Researcher: The target is a DUF1993 domain-containing protein from Enterobacterales: MSASLYVSTAAQYVRGLENLSALLEKGANWAKEKGLSEDAVLNSRLAEDMFPLARQVQIVSDISKGAVARLAGLTPPAYEDNEKTFEELQGRIAKTLEFIRSVKPEQLEGDDERPIVVKMRTGELNFTAKQYVMDFATPNVFFHITTTYAILRHEGVNLGKTDFLGAF

The starting design is an 84-residue minibinder: SEEEKLSESAKNLLKEIVETLKGILKKEKEELKGKSKKEKKEIKKKSKRKRKGYLQEQAMMPDKEDEPEDAYDLYKKAADKVLN

In silico complex, binder last:
Amino acid sequence: MSASLYVSTAAQYVRGLENLSALLEKGANWAKEKGLSEDAVLNSRLAEDMFPLARQVQIVSDISKGAVARLAGLTPPAYEDNEKTFEELQGRIAKTLEFIRSVKPEQLEGDDERPIVVKMRTGELNFTAKQYVMDFATPNVFFHITTTYAILRHEGVNLGKTDFLGAF
Amino acid sequence: SEEEKLSESAKNLLKEIVETLKGILKKEKEELKGKSKKEKKEIKKKSKRKRKGYLQEQAMMPDKEDEPEDAYDLYKKAADKVLN
Repeated sequence: MSASLYVSTAAQYVRGLENLSALLEKGANWAKEKGLSEDAVLNSRLAEDMFPLARQVQIVSDISKGAVARLAGLTPPAYEDNEKTFEELQGRIAKTLEFIRSVKPEQLEGDDERPIVVKMRTGELNFTAKQYVMDFATPNVFFHITTTYAILRHEGVNLGKTDFLGAF
Repeated sequence: SEEEKLSESAKNLLKEIVETLKGILKKEKEELKGKSKKEKKEIKKKSKRKRKGYLQEQAMMPDKEDEPEDAYDLYKKAADKVLN
């Protein structure tokens, strides 16, 4: 990669998480204005076989902090998946941002070909650091942020592409 | 039991998996009402694909540090109980 790993991972994911927080703020305000239960909105999904809104946010948190930790040779903090309100999800995003921001750029740098092992529930995936970032971590982070955007918009929250991309 | 040893996060995930699979099966049952034999076959095929896809996504999630060693086996057993 021509850009530093810090720029292409930690910095990019921080921006993604900040934009995710803004999406959820609009979702929470919309739910309040409509008199809707937060539990009902947070359990919304685009299809019966897709993860609900709250789970999408938890996954963004897990993938982004896990990627930064693996690249830095650290163990990511473990968060329980127990948020039931928008405020609790914002707390999770804040903790995730705090962790990612604590990792210094020099901790992420190194050989692009170094091995990265991701333990899955049923086995292991083996990548080079370049493959991990390009093919797994970054697409995965933004898949779930985009899905969060799409659930909220499908429910009726007034969102457009700029809410996903953030300010320039 | 093994389930009683799960973290709160793992218990919540187990519940979510079971509820999601039950929801898919409930929608299948409702869609089957009044359908021809050919239509029922397609509805069941679609429902099976959705359940398989969901379970594959769960299998592809990274381990959490607070999960018991064989947590996925427990999730799979619970899924099998719902689906049989």

What does the site look like?

Modeller: One target loop presents acidic E48 and D49 beside aromatic F51, facing the binder's first two helices. Another carries E80 and D81. The target stretch from V118 to T122 mixes hydrophobic and basic side chains and pairs its backbone with the loop after the binder's second helix. All structures and binding effects here are computed, and would need experiments to confirm them.

Researcher: Each step builds on the best design so far, the template. What does E to N at position 8 do?

Modeller: Predicted affinity is about unchanged. Binder E8, in the first helix, only grazes target E80, so little seems lost when asparagine finds no lasting partner.

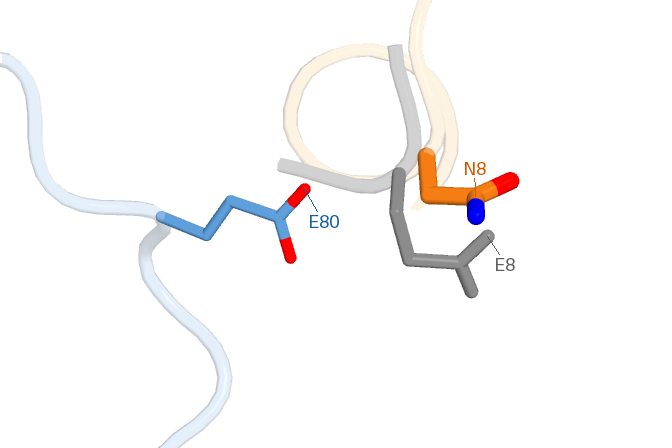
E to N at position 8 near target E80, with the old side chain gray, the new one orange and target residues blue. Here and below, any dashes link polar atoms that lie close in one sampled model; only those that persist from model to model count as bonds in the text.

Researcher: And E to Y at position 57, in the second helix?

Modeller: Predicted affinity stays level. The glutamate rests against target F51, while the tyrosine has no reliable placement, so the contacts leave this result unexplained.

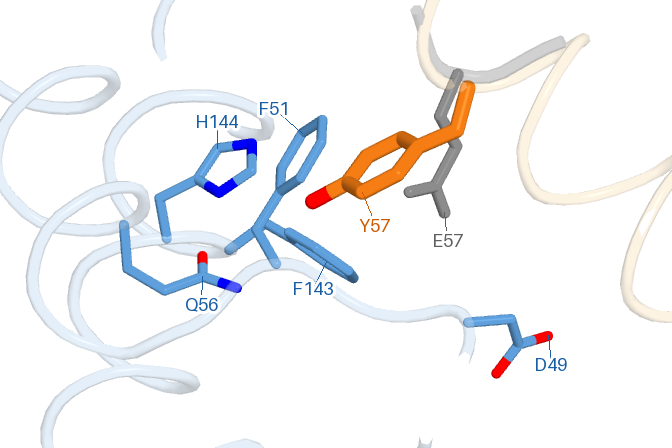
E to Y at position 57, with target D49, F51 and Q56.

Researcher: What about Y to L at position 72, in the third helix?

Modeller: There is no real change in predicted affinity. Leucine lies against target R121 and T122 as tyrosine does, suggesting that this contact can do without a ring.

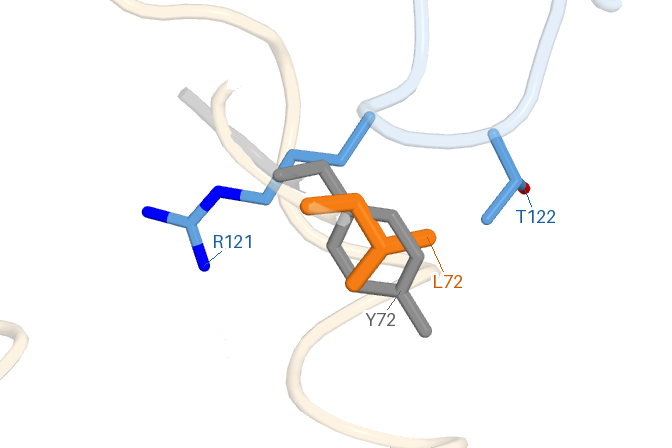
Y to L at position 72, with target R121 and T122.

Researcher: How does Y to K at position 54 fare?

Modeller: Predicted affinity falls. Binder Y54, in the second helix, sits against target D49 and F51, and lysine cannot be placed with confidence. Its charge might suit D49, but a flexible chain probably covers F51 poorly.

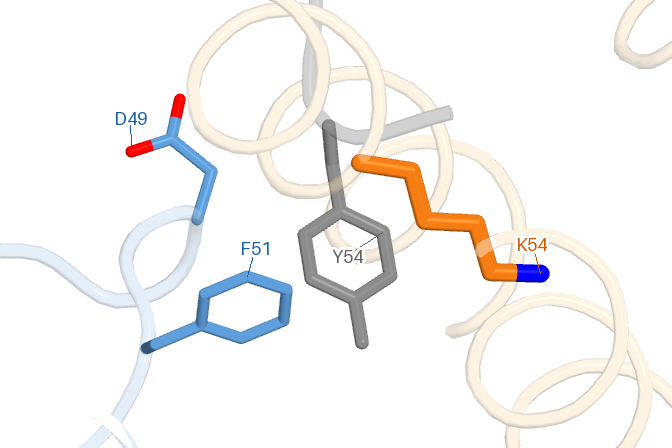
Y to K at position 54, with target D49 and F51.

Researcher: What of E to D at position 67, in the binder's loop?

Modeller: Predicted affinity holds steady. The glutamate forms a salt bridge with target R121, whereas aspartate, one carbon shorter, keeps no regular contact. That bridge apparently contributes little.

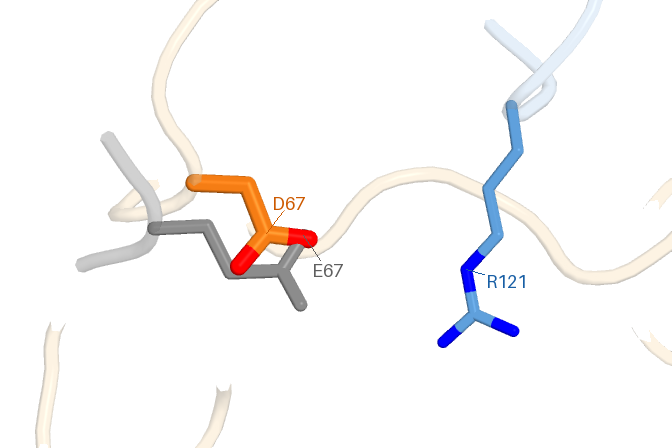
E to D at position 67, with target R121.

Researcher: And E to L at position 65, in the same loop?

Modeller: The substitution leaves predicted affinity much as it was. Glutamate skims target T75, P76 and A78, while leucine settles against P76, perhaps too small a hydrophobic contact to matter.

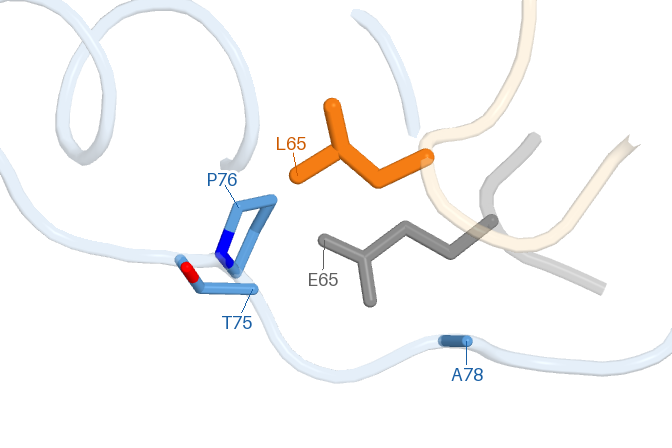
E to L at position 65, with target T75, P76 and A78.

Researcher: What happens with P to Y at position 62?

Modeller: Predicted affinity drops. This loop proline nestles against target V118, and the tyrosine's placement is uncertain. A large ring may not fit so close to the target strand.

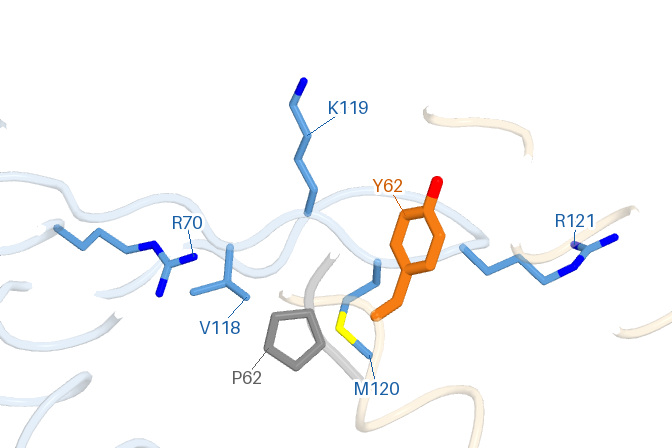
P to Y at position 62, with target R70 and V118 through R121.

Researcher: How about I to R at position 24, in the first helix?

Modeller: That lowers predicted affinity. Isoleucine leans on target E48 and D49, and no dependable arrangement emerges for arginine. Although both partners are acidic, compact packing may matter more here than an opposite charge.

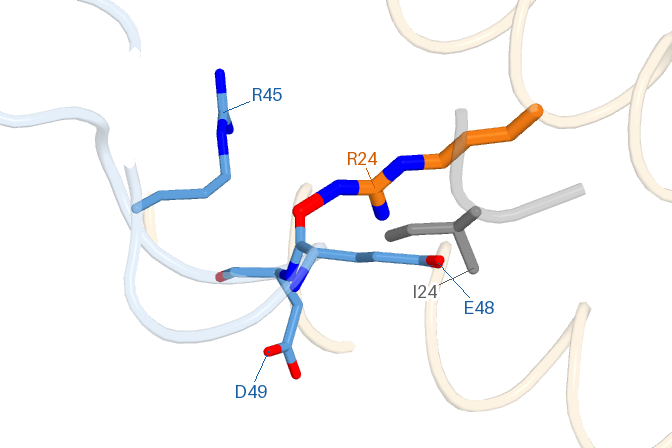
I to R at position 24, with target R45, E48 and D49.

Researcher: And M to Y at position 60, at the end of the second helix?

Modeller: Predicted affinity falls. Binder M60 touches target M120, while the geometry with tyrosine is unresolved. Flexible methionine plausibly adapts to that hydrophobic surface better than a rigid ring.

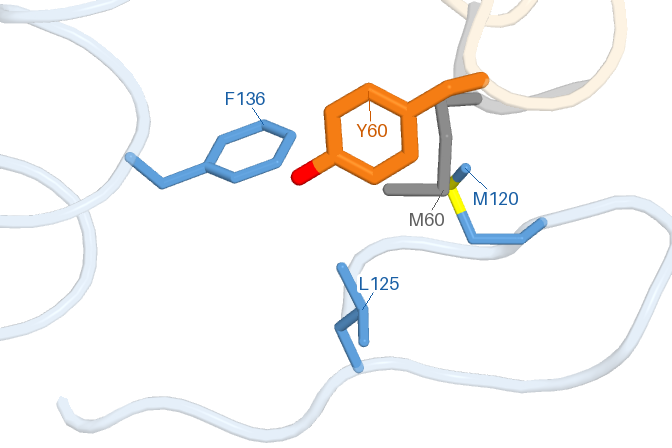
M to Y at position 60, with target M120, L125 and F136.

Researcher: What does Y to Q at position 54 give?

Modeller: A fall in predicted affinity, so the starting design remains the template. Glutamine takes no clear position where tyrosine meets target D49 and F51. With both a neutral and a charged replacement doing worse, the missing ring is the likely cause.

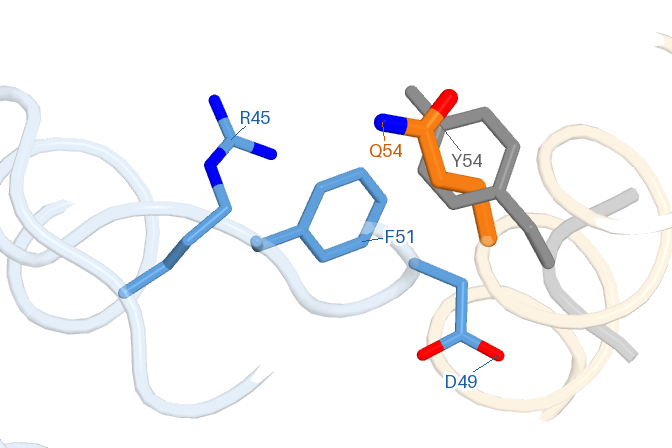
Y to Q at position 54, with target R45, D49 and F51.

Researcher: What about its neighbour, G to N at position 53?

Modeller: Predicted affinity rises, and this design becomes the template. Glycine has no persistent target contact, whereas asparagine reaches target D49, packing against it and forming a hydrogen bond. An amide is a good donor for an acidic partner, which may explain the gain.

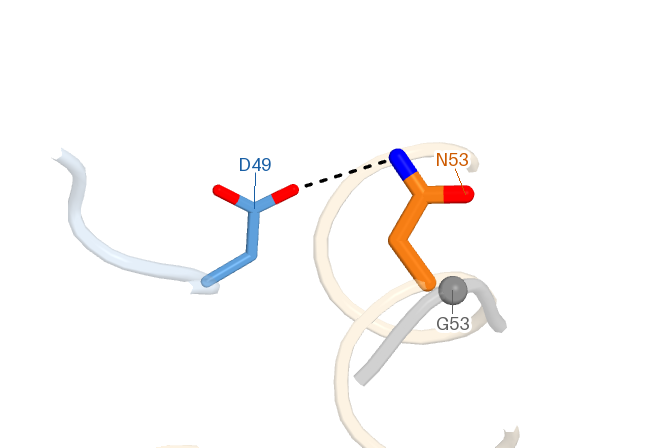
G to N at position 53, with target D49.

Researcher: On that template, how does P to Y at position 62 fare?

Modeller: Predicted affinity falls here too. Proline now touches target V118 and M120, and tyrosine again lacks a trustworthy placement. Binder N53 does not seem to relieve the suspected crowding.

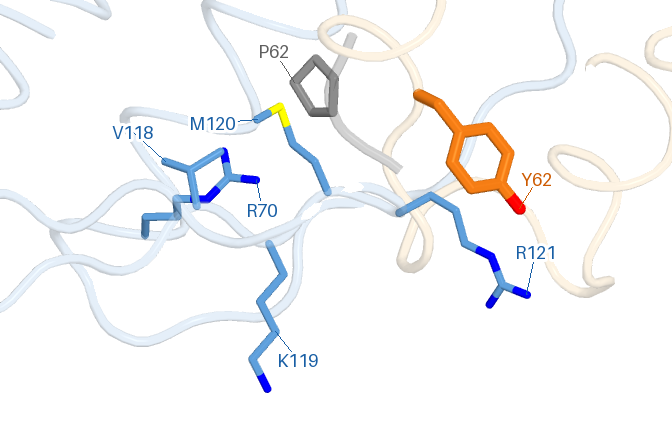
P to Y at position 62, with target R70, V118 and M120.

Researcher: And D to L at position 63, next along the loop?

Modeller: This step raises predicted affinity, so L63 joins N53 in the template. Both aspartate and leucine make a backbone-to-backbone hydrogen bond with target K119. Leucine gives up aspartate's hydrogen bond to the backbone of target R121 but lies against K119 and R121, whose long carbon stems probably suit a hydrophobic partner.

Elsewhere, binder S9 and the A59 backbone gain hydrogen bonds to target D81 and T122 respectively, and binder P62 reaches target I63. Binder M60 loses contact with target M120, and binder M61 with target F51, so the effect may not be purely local.

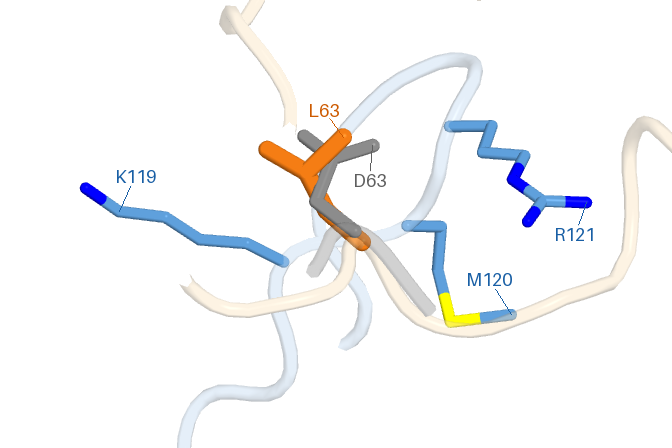
D to L at position 63, with target K119, M120 and R121.

Researcher: What comes of P to D at position 62?

Modeller: Predicted affinity is about the same, and the template keeps proline. Aspartate trades proline's packing against target I63, V118, M120 and F136 for a salt bridge with target R70. Binder M61 regains target F51 and binder A59 pairs backbones with target R121, while binder S9 loses target E80 and D81. These changes may roughly cancel.

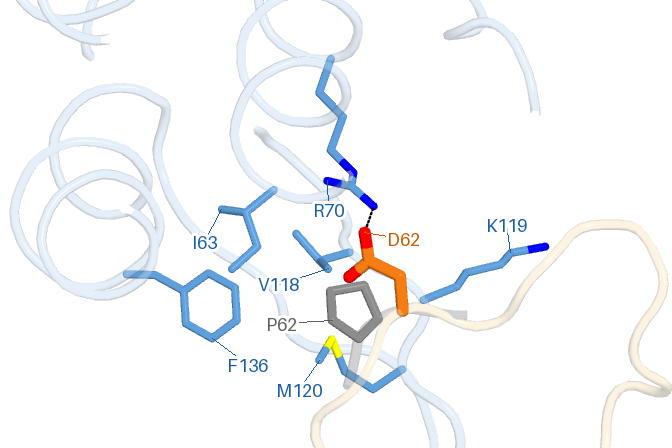
P to D at position 62, with target I63, R70, V118, M120 and F136.

Researcher: How about Y to V at position 72?

Modeller: Predicted affinity goes down. Valine still touches target R121 and T122, but binder S9 and Q58 lose hydrogen bonds to target D81 and R121 respectively, and binder E16 leaves target P52. Since leucine is tolerated on an earlier template, valine may be too short or, being beta-branched, less suited to the helix.

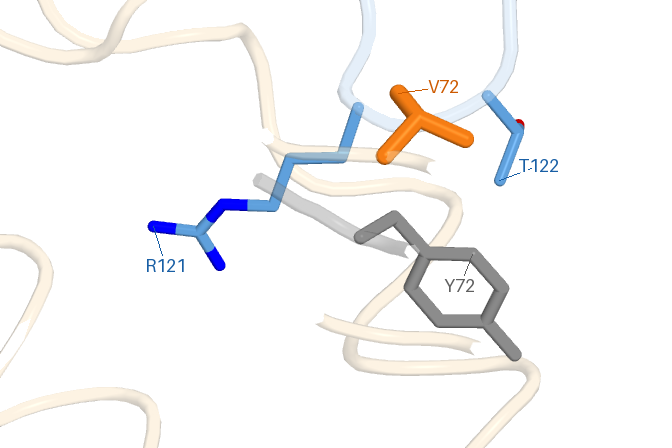
Y to V at position 72, with target R121 and T122.

Researcher: And Y to F at position 54?

Modeller: Predicted affinity rises, and the substitution is kept. Tyrosine contacts target D49 and F51, phenylalanine only F51, suggesting that the ring is the useful part and the hydroxyl a liability.

Binder E8 also gains packing against target E80, and binder N12 gains hydrogen bonds with target R55 and E80. Against that, binder E57 leaves target F51, and hydrogen bonds disappear from binder S9 to the target D81 backbone and from binder N53 to target D49. No single contact clearly accounts for the rise.

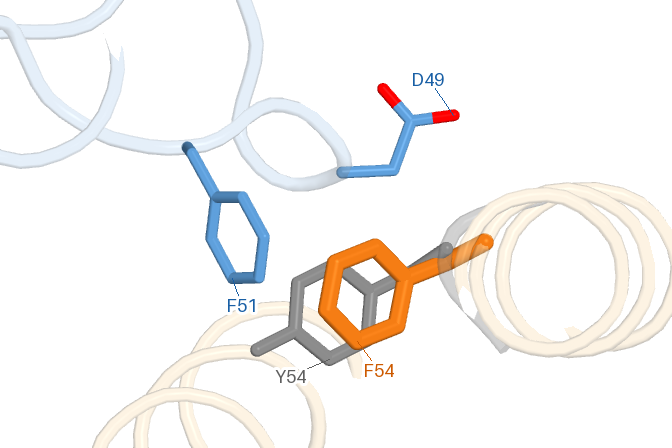
Y to F at position 54, with target D49 and F51.

Researcher: Which design is best overall?

Modeller: The one carrying N53, F54 and L63, with a confidently modelled interface and predicted affinity far above the start: SEEEKLSESAKNLLKEIVETLKGILKKEKEELKGKSKKEKKEIKKKSKRKRKNFLQEQAMMPLKEDEPEDAYDLYKKAADKVLN

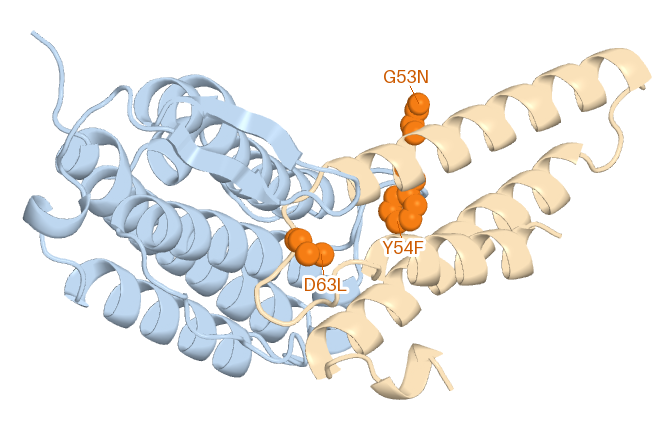
The final complex, target pale blue and binder pale orange, with side chains that differ from the start as orange spheres.

Researcher: What does this target want from a binder?

Modeller: The predictions favor an aromatic ring at binder position 54 against target F51, preferably phenylalanine, with asparagine rather than glycine at 53. Isoleucine at 24 suits target E48 and D49.

In the binder's loop, they favor backbone pairing with target K119 and R121, and leucine at 63 along those side chains. Binder position 62 seems to need something compact, either proline for packing or aspartate for target R70. At binder position 72, tyrosine or leucine serves against target R121 and T122. The substitutions at 8, 57, 65 and 67 make little difference.

The predictions argue against lysine or glutamine at 54, tyrosine at 60 or 62, valine at 72, and arginine at 24, even though it faces acidic target residues.